The target is a bacterial response regulatory domain-containing protein: MTHARSARAVPDPRLTILVLEDEPEVREALEADLAPFADIARVEPAEDVPDAHAVLDEVAADGDVLALVLADHRLPGRSGTDFLVELMASGRHPHVRTVLVTGQADHADTIRAVNEGGLDYYVAKPWNPDDLRALVRRQLTEYVLWSGADPVPHLRVLETERALEAVRGRSEL

The starting binder is a nanobody (VHH) of 115 residues: QLQLVESGGGLVQAGGSMRLSCAASRNIINYTMGWHRQAPGKQRELVAKIKGSFTVYADSVKGRFTISRDNTKNTVYLQMNSLKVEDTAVYYCAAGHIDTGDFYWGQGTQVTVSS

The site on the target spans helices, strands and loops. It offers nonpolar and aromatic side chains, including M88, A89, P94, H95, Y121, L145 and W146, interspersed with charged ones such as R97, D120, R138, E142 and R162. Residues are numbered sequentially along each chain, without an antibody numbering scheme.

All structures and outcomes here come from computed predictions of the interface, and none from measurement. Each mutant is made from, and compared with, the best design so far, called the template. The first template is the starting nanobody, which cannot be placed on the target with confidence.

T32R in CDR1 with K51R in CDR2 gives a poorer predicted binder. Arginine adds bulk and charge at position 32 and replaces one positive side chain with another at 51. Neither mutant nor template has a reliable placement, so contacts cannot explain the difference, and both mutations are dropped.

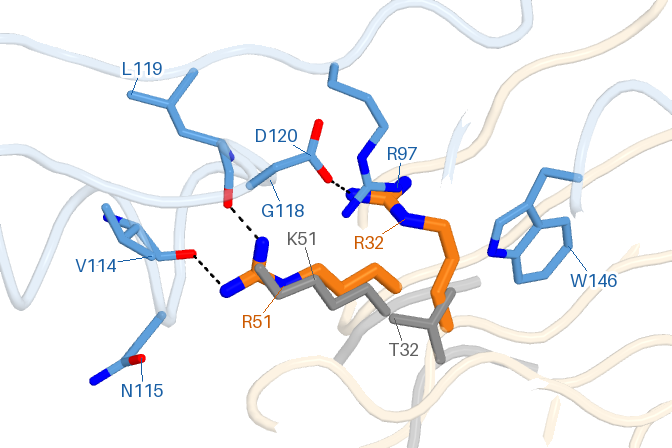
T32R and K51R near target R97, D120 and W146, with old side chains in gray, new ones in orange and target residues in blue. Each close-up shows one of several predicted models, with close polar atoms joined by dashes; only those that persist from model to model count as bonds in the text.

Combining F54E in CDR2 with A94G and F103G in CDR3 is predicted to be damaging. Two aromatic rings disappear, and the glycines give CDR3 more freedom to move. Either effect could work against binding, but with the pose still uncertain this is conjecture. The template stays.

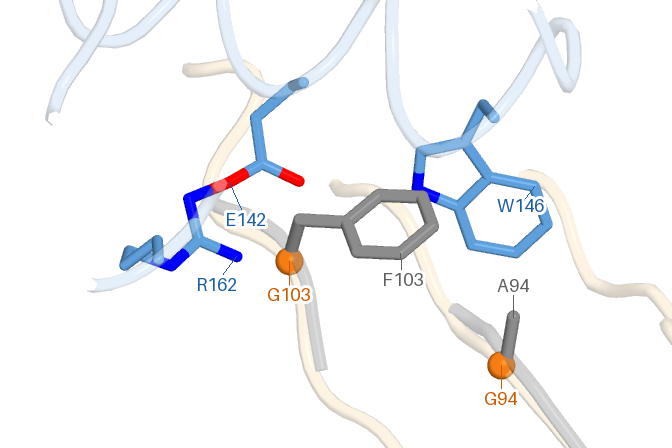
F103G and A94G near target E142, W146 and R162, with the old binder laid onto the new pose.

With T32I in CDR1 and A95Y and T100A in CDR3, predicted binding is weaker. Two threonines give way to nonpolar residues and a small alanine becomes a large aromatic one. No dependable arrangement of the two chains emerges to explain the result, and the mutations are set aside.

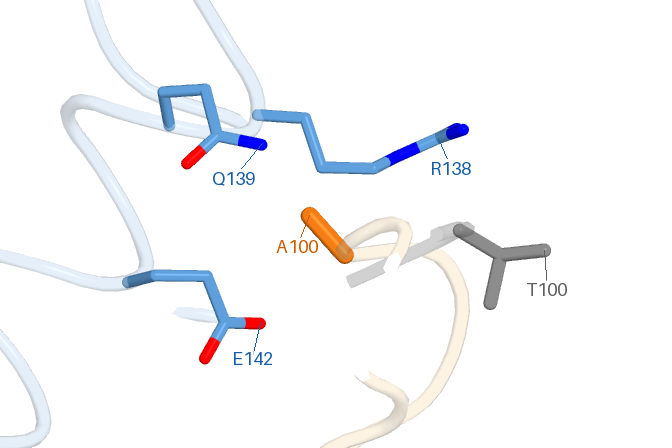
T100A near target R138, Q139 and E142, with the old binder laid onto the new pose.

The CDR2 mutant K49A, F54T and V56Y is expected to be a weaker binder. It removes a positive charge and in effect moves an aromatic ring from position 54 to 56. Its placement remains unresolved, so simply trimming away K49 is not enough in this company. The starting sequence remains the template.

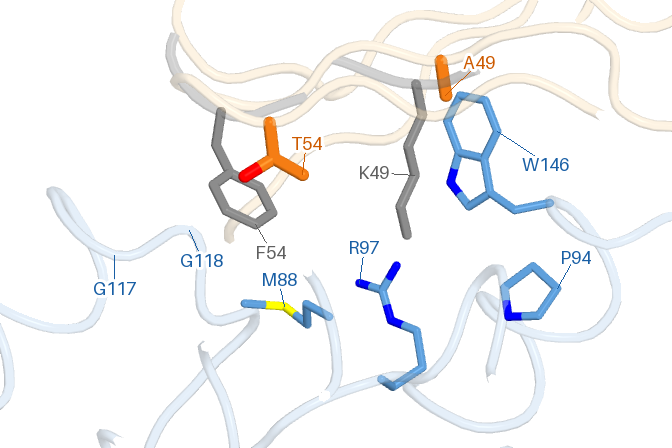
K49A and F54T with target M88, P94, R97, G118 and W146.

F54W and Y57N in CDR2, together with F103Q in CDR3, make a poorer predicted binder. One aromatic side chain grows while two become polar amides. There are again no trustworthy contacts to interpret, and the verdict belongs to the combination, which is discarded.

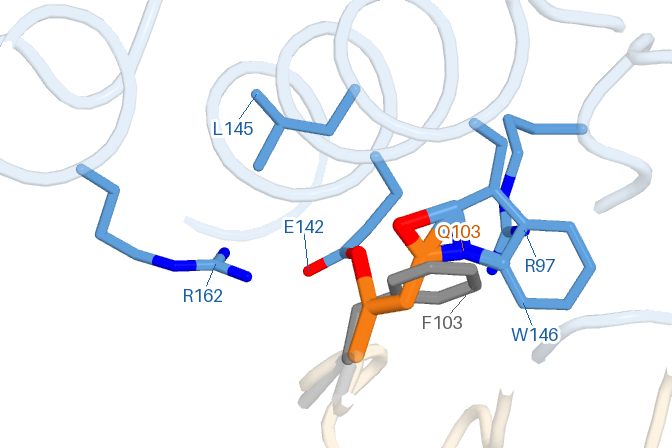
F103Q near target E142, L145, W146 and R162, with the old binder laid onto the new pose.

With K49Y in CDR2 and G96S in CDR3, the modelled interface improves. The nanobody now has a well-defined position. Its Y49 hydrogen-bonds to target H95 and the backbone of P94, and rests against target H95 and W146. Its S96 hydrogen-bonds to target E142 and also lies against W146.

Tyrosine plausibly suits this patch because it offers both a ring to pack against other rings and a hydroxyl for polar partners. Serine supplies a hydroxyl with very little bulk. The two arrive together, so neither can take sole credit, and both enter the template.

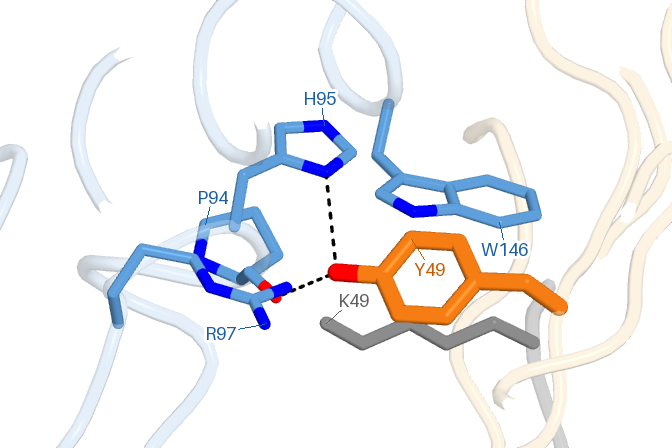
K49Y with target P94, H95, R97 and W146.

M33V in CDR1 with A94I and D99K in CDR3 is predicted to be advantageous. Binder residue 33 only grazes target W146 before and after. Residue 94 stays against that tryptophan, where the larger isoleucine may fill space better than alanine. Binder D99 packs against target Y121 and makes a backbone hydrogen bond to R138, whereas K99 just brushes both.

Elsewhere, binder K51 gains a hydrogen bond to the backbone of target V96, and binder F103 loses contact with W146. The benefit may therefore reflect a small resettling of the interface as much as any one side chain. All three mutations are carried forward.

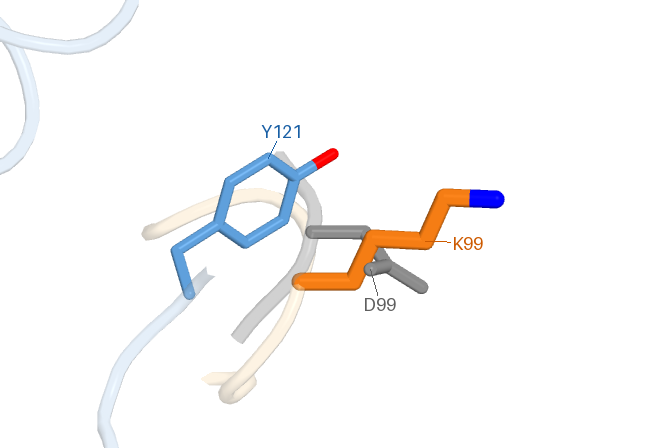
D99K beside target Y121.

The CDR3 mutations I94M, K99L and D102W give weaker predicted binding. Several contacts are added: binder M94 reaches target L145 as well as W146, L99 recovers the packing on target Y121 and the backbone bond to R138, and the binder's framework residue H36 meets W146. However, binder D102 forms a salt bridge with target R162, and W102 hardly reaches that arginine. A reasonable inference is that the charge pair is worth more than the extra packing. The template is unchanged.

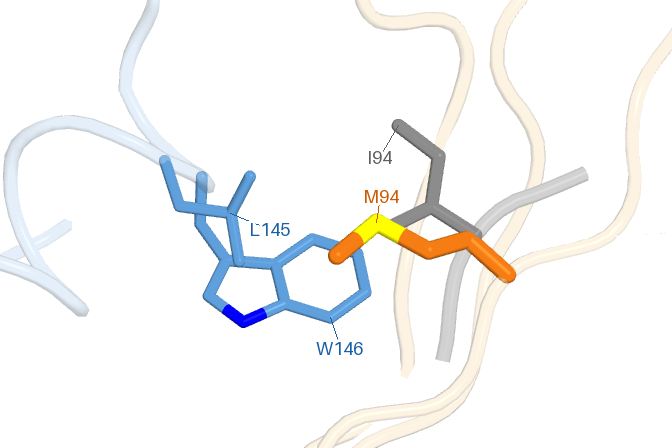
I94M with target L145 and W146.

I98K and F103H, both in CDR3, yield a better predicted binder. Binder I98 has only a glancing contact with target D120, and K98 has no consistent partner. Binder F103 lies against target L145, R162 and E165, while H103 keeps L145 and adds a hydrogen bond to target E142. A polar ring may fit these charged surroundings better, although the lysine could also contribute. Both mutations are kept, despite the loss of a backbone hydrogen bond from binder G101 to target R162.

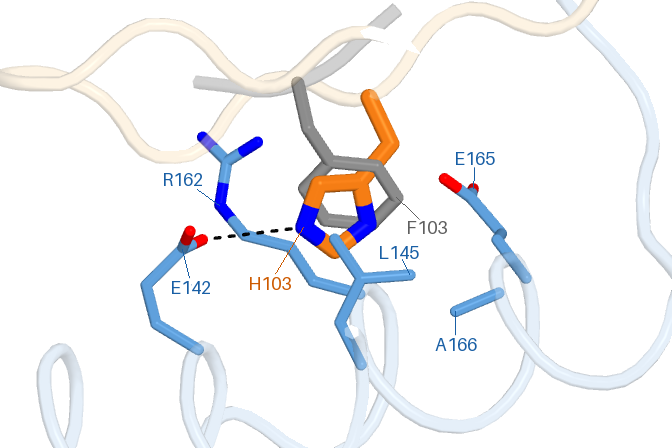
F103H with target E142, L145, R162, E165 and A166.

The mutant carrying N30D in CDR1, G52N in CDR2 and H103Q in CDR3 is expected to be a stronger binder. Position 30 makes no lasting target contact in either form. Binder G52 makes none either, but N52 sits against target G118 and hydrogen-bonds to its backbone, which an amide can readily approach because glycine has no side chain.

Binder Q103 retains the packing on target L145 but gives up the bond to E142. Meanwhile, binder G101 regains its backbone bond to R162, and binder W105 loses contact with target S171. The new attachment at G118 is a plausible source of the gain, though it is not tested alone. This mutant becomes the template.

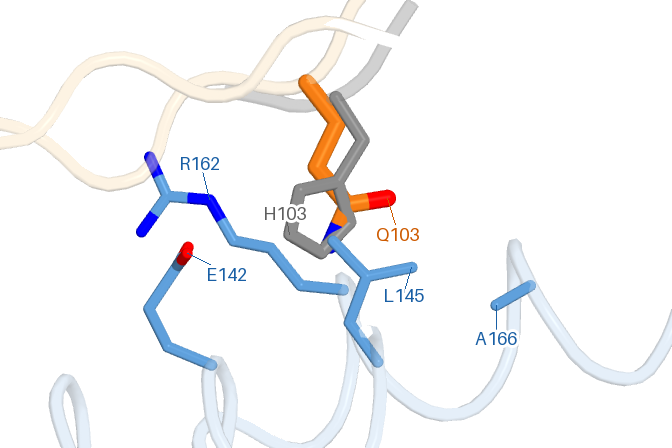
H103Q with target E142, L145, R162 and A166.

With V56L in CDR2 and D102E in CDR3, the modelled interface deteriorates sharply. In the template, V56 rests on target P94 and D102 pairs with target R162, but the mutant can no longer be placed reliably. Each mutation preserves chemical character and adds just one carbon, which suggests that length or shape matters closely at one or both positions. Neither is kept.

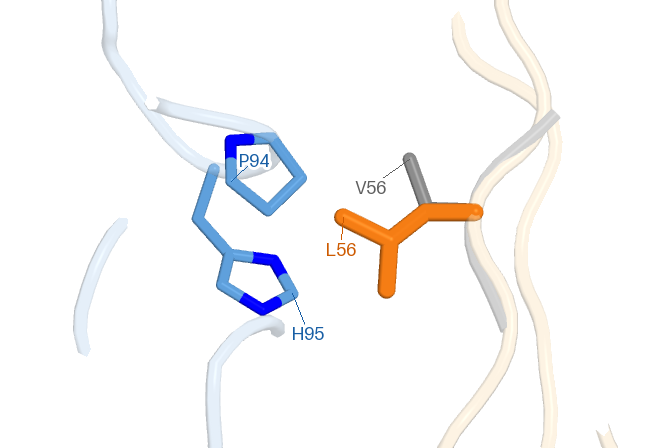
V56L near target P94 and H95, with the mutant laid onto the template's pose.

Y49K and V56S in CDR2 are predicted to be severely damaging. They replace the tyrosine that engages target H95 and W146 and the valine that covers target P94, and the pose becomes uncertain. Lysine lacks a flat ring and may be repelled by nearby target R97, while serine offers a proline little nonpolar surface. The template stands.

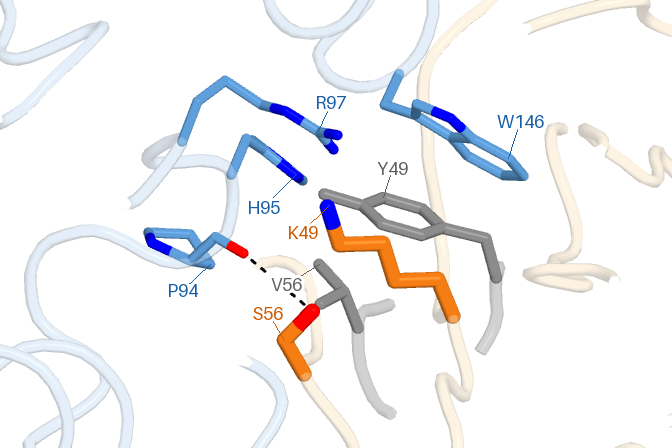
Y49K and V56S with target P94, H95, R97 and W146.

Y49L in CDR2 with I94V and D102G in CDR3 makes a far poorer predicted binder. Leucine cannot reproduce the tyrosine's hydrogen bond to target H95, valine has less surface to offer target W146, and glycine cannot form the salt bridge with target R162. With three contacts altered and no settled pose to inspect, the loss cannot be apportioned. The mutant is dropped.

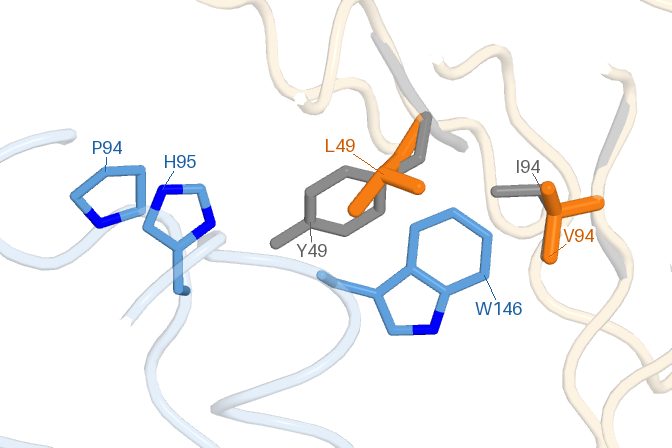
Y49L and I94V near target P94, H95 and W146, with the mutant laid onto the template's pose.

When V33M, Y49K and S96G restore one starting residue in each CDR, predicted binding is much weaker. In the template, V33 scarcely meets target W146, whereas Y49 packs against it and S96 hydrogen-bonds to both it and target E142. Losing the tyrosine and serine thus seems the likelier reason that the nanobody loses its defined position. None of the reversions is adopted.

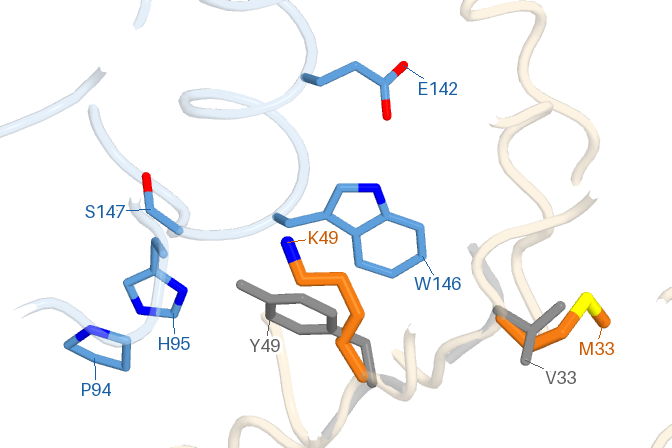
Y49K and V33M near target P94, H95, E142 and W146, with the mutant laid onto the template's pose.

F54Y in CDR2 with D102Q and Q103W in CDR3 is predicted to be damaging. Binder Y54 lies on target M88 and A89 as phenylalanine does, and W103 keeps the contact with target L145. The clearer change is at 102, where neutral glutamine loses the salt bridge and only skims target R162. Binder T100 also loses its backbone bond to that arginine. This again points to a need for the aspartate, and the template is retained.

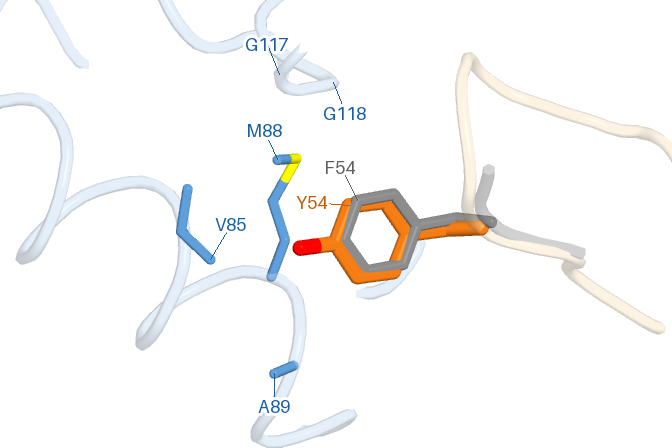
F54Y with target V85, M88, A89, G117 and G118.

With V33L in CDR1 and S96R and K99V in CDR3, the nanobody is expected to be a much weaker binder. No credible pose remains. The template's small S96 bonds to target E142 and W146, and arginine may be too large for that space, even though its charge complements the glutamate. Binder K99, which in this template makes a backbone hydrogen bond to target R138, becomes a branched residue that could reshape the loop. The mutations are not carried forward.

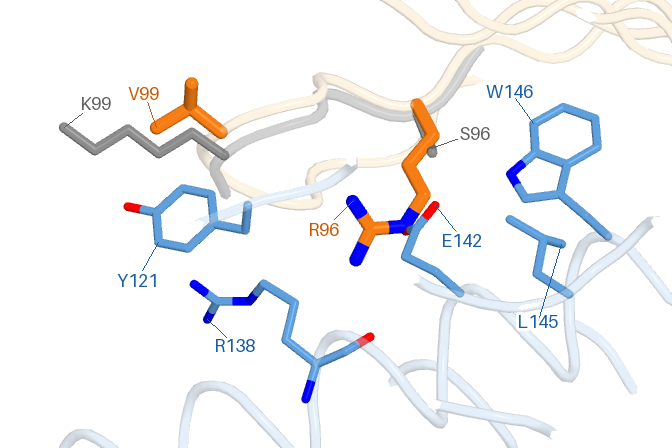
S96R and K99V near target Y121, R138, E142 and W146, with the mutant laid onto the template's pose.

With V33M in CDR1 and Y49K in CDR2, the modelled interface deteriorates greatly. The placement becomes unreliable even though binder S96 is still present. M33 is compatible with a well-defined pose in an earlier template, so the stronger suspect is the loss of the Y49 contacts with target H95 and W146. The template stays as it is.

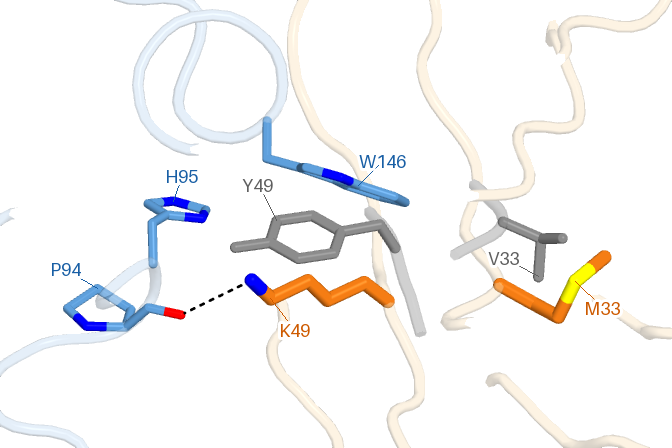
Y49K and V33M with target P94, H95 and W146.

The best design overall is the template formed when N30D, G52N and H103Q are added. It is a far better predicted binder than the start, with a confidently modelled interface, and differs from it by N30D, M33V, K49Y, G52N, A94I, G96S, I98K, D99K and F103Q.

Its sequence is: QLQLVESGGGLVQAGGSMRLSCAASRNIIDYTVGWHRQAPGKQRELVAYIKNSFTVYADSVKGRFTISRDNTKNTVYLQMNSLKVEDTAVYYCIASHKKTGDQYWGQGTQVTVSS

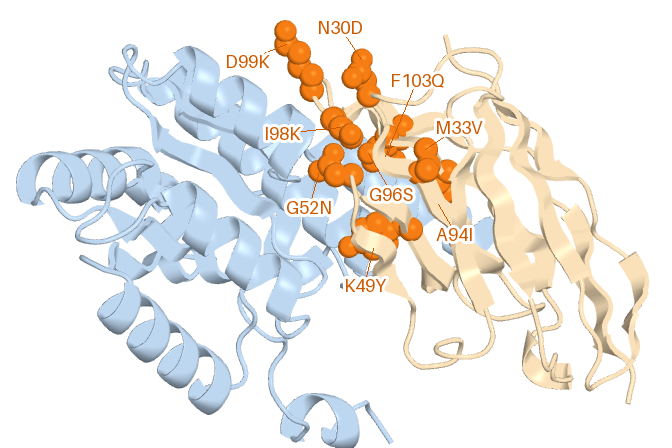
The whole final complex, with the target in pale blue, the binder in pale orange and the side chains that differ from the start as orange spheres.

The predictions favor a binder that surrounds target W146 and holds the adjacent P94 and H95 loop. That means tyrosine at binder position 49 for its ring and hydroxyl, a small hydrogen-bonding serine at 96 beside target E142, and branched nonpolar residues at 94 and 56, with binder T32 also resting on W146. A second anchor is target R162, met by a short, negative aspartate at 102, while backbone hydrogen bonds tie binder residues 99 to 101 to target R138 and R162.

Around these anchors, the favored design places F54 on target M88 and A89, K51 in a salt bridge with target D120 despite nearby R97, N52 at the backbone of target G118, and Q103 on target L145. Its framework residues Q43 and R44 lean on target R170.

Because the mutations come in groups, these preferences are inferences. Within that limit, the predictions argue against lysine or leucine at 49, a bulky residue at 96, replacing the valine at 56, and neutralizing or lengthening the aspartate at 102. They favor keeping that salt bridge over adding hydrophobic packing elsewhere.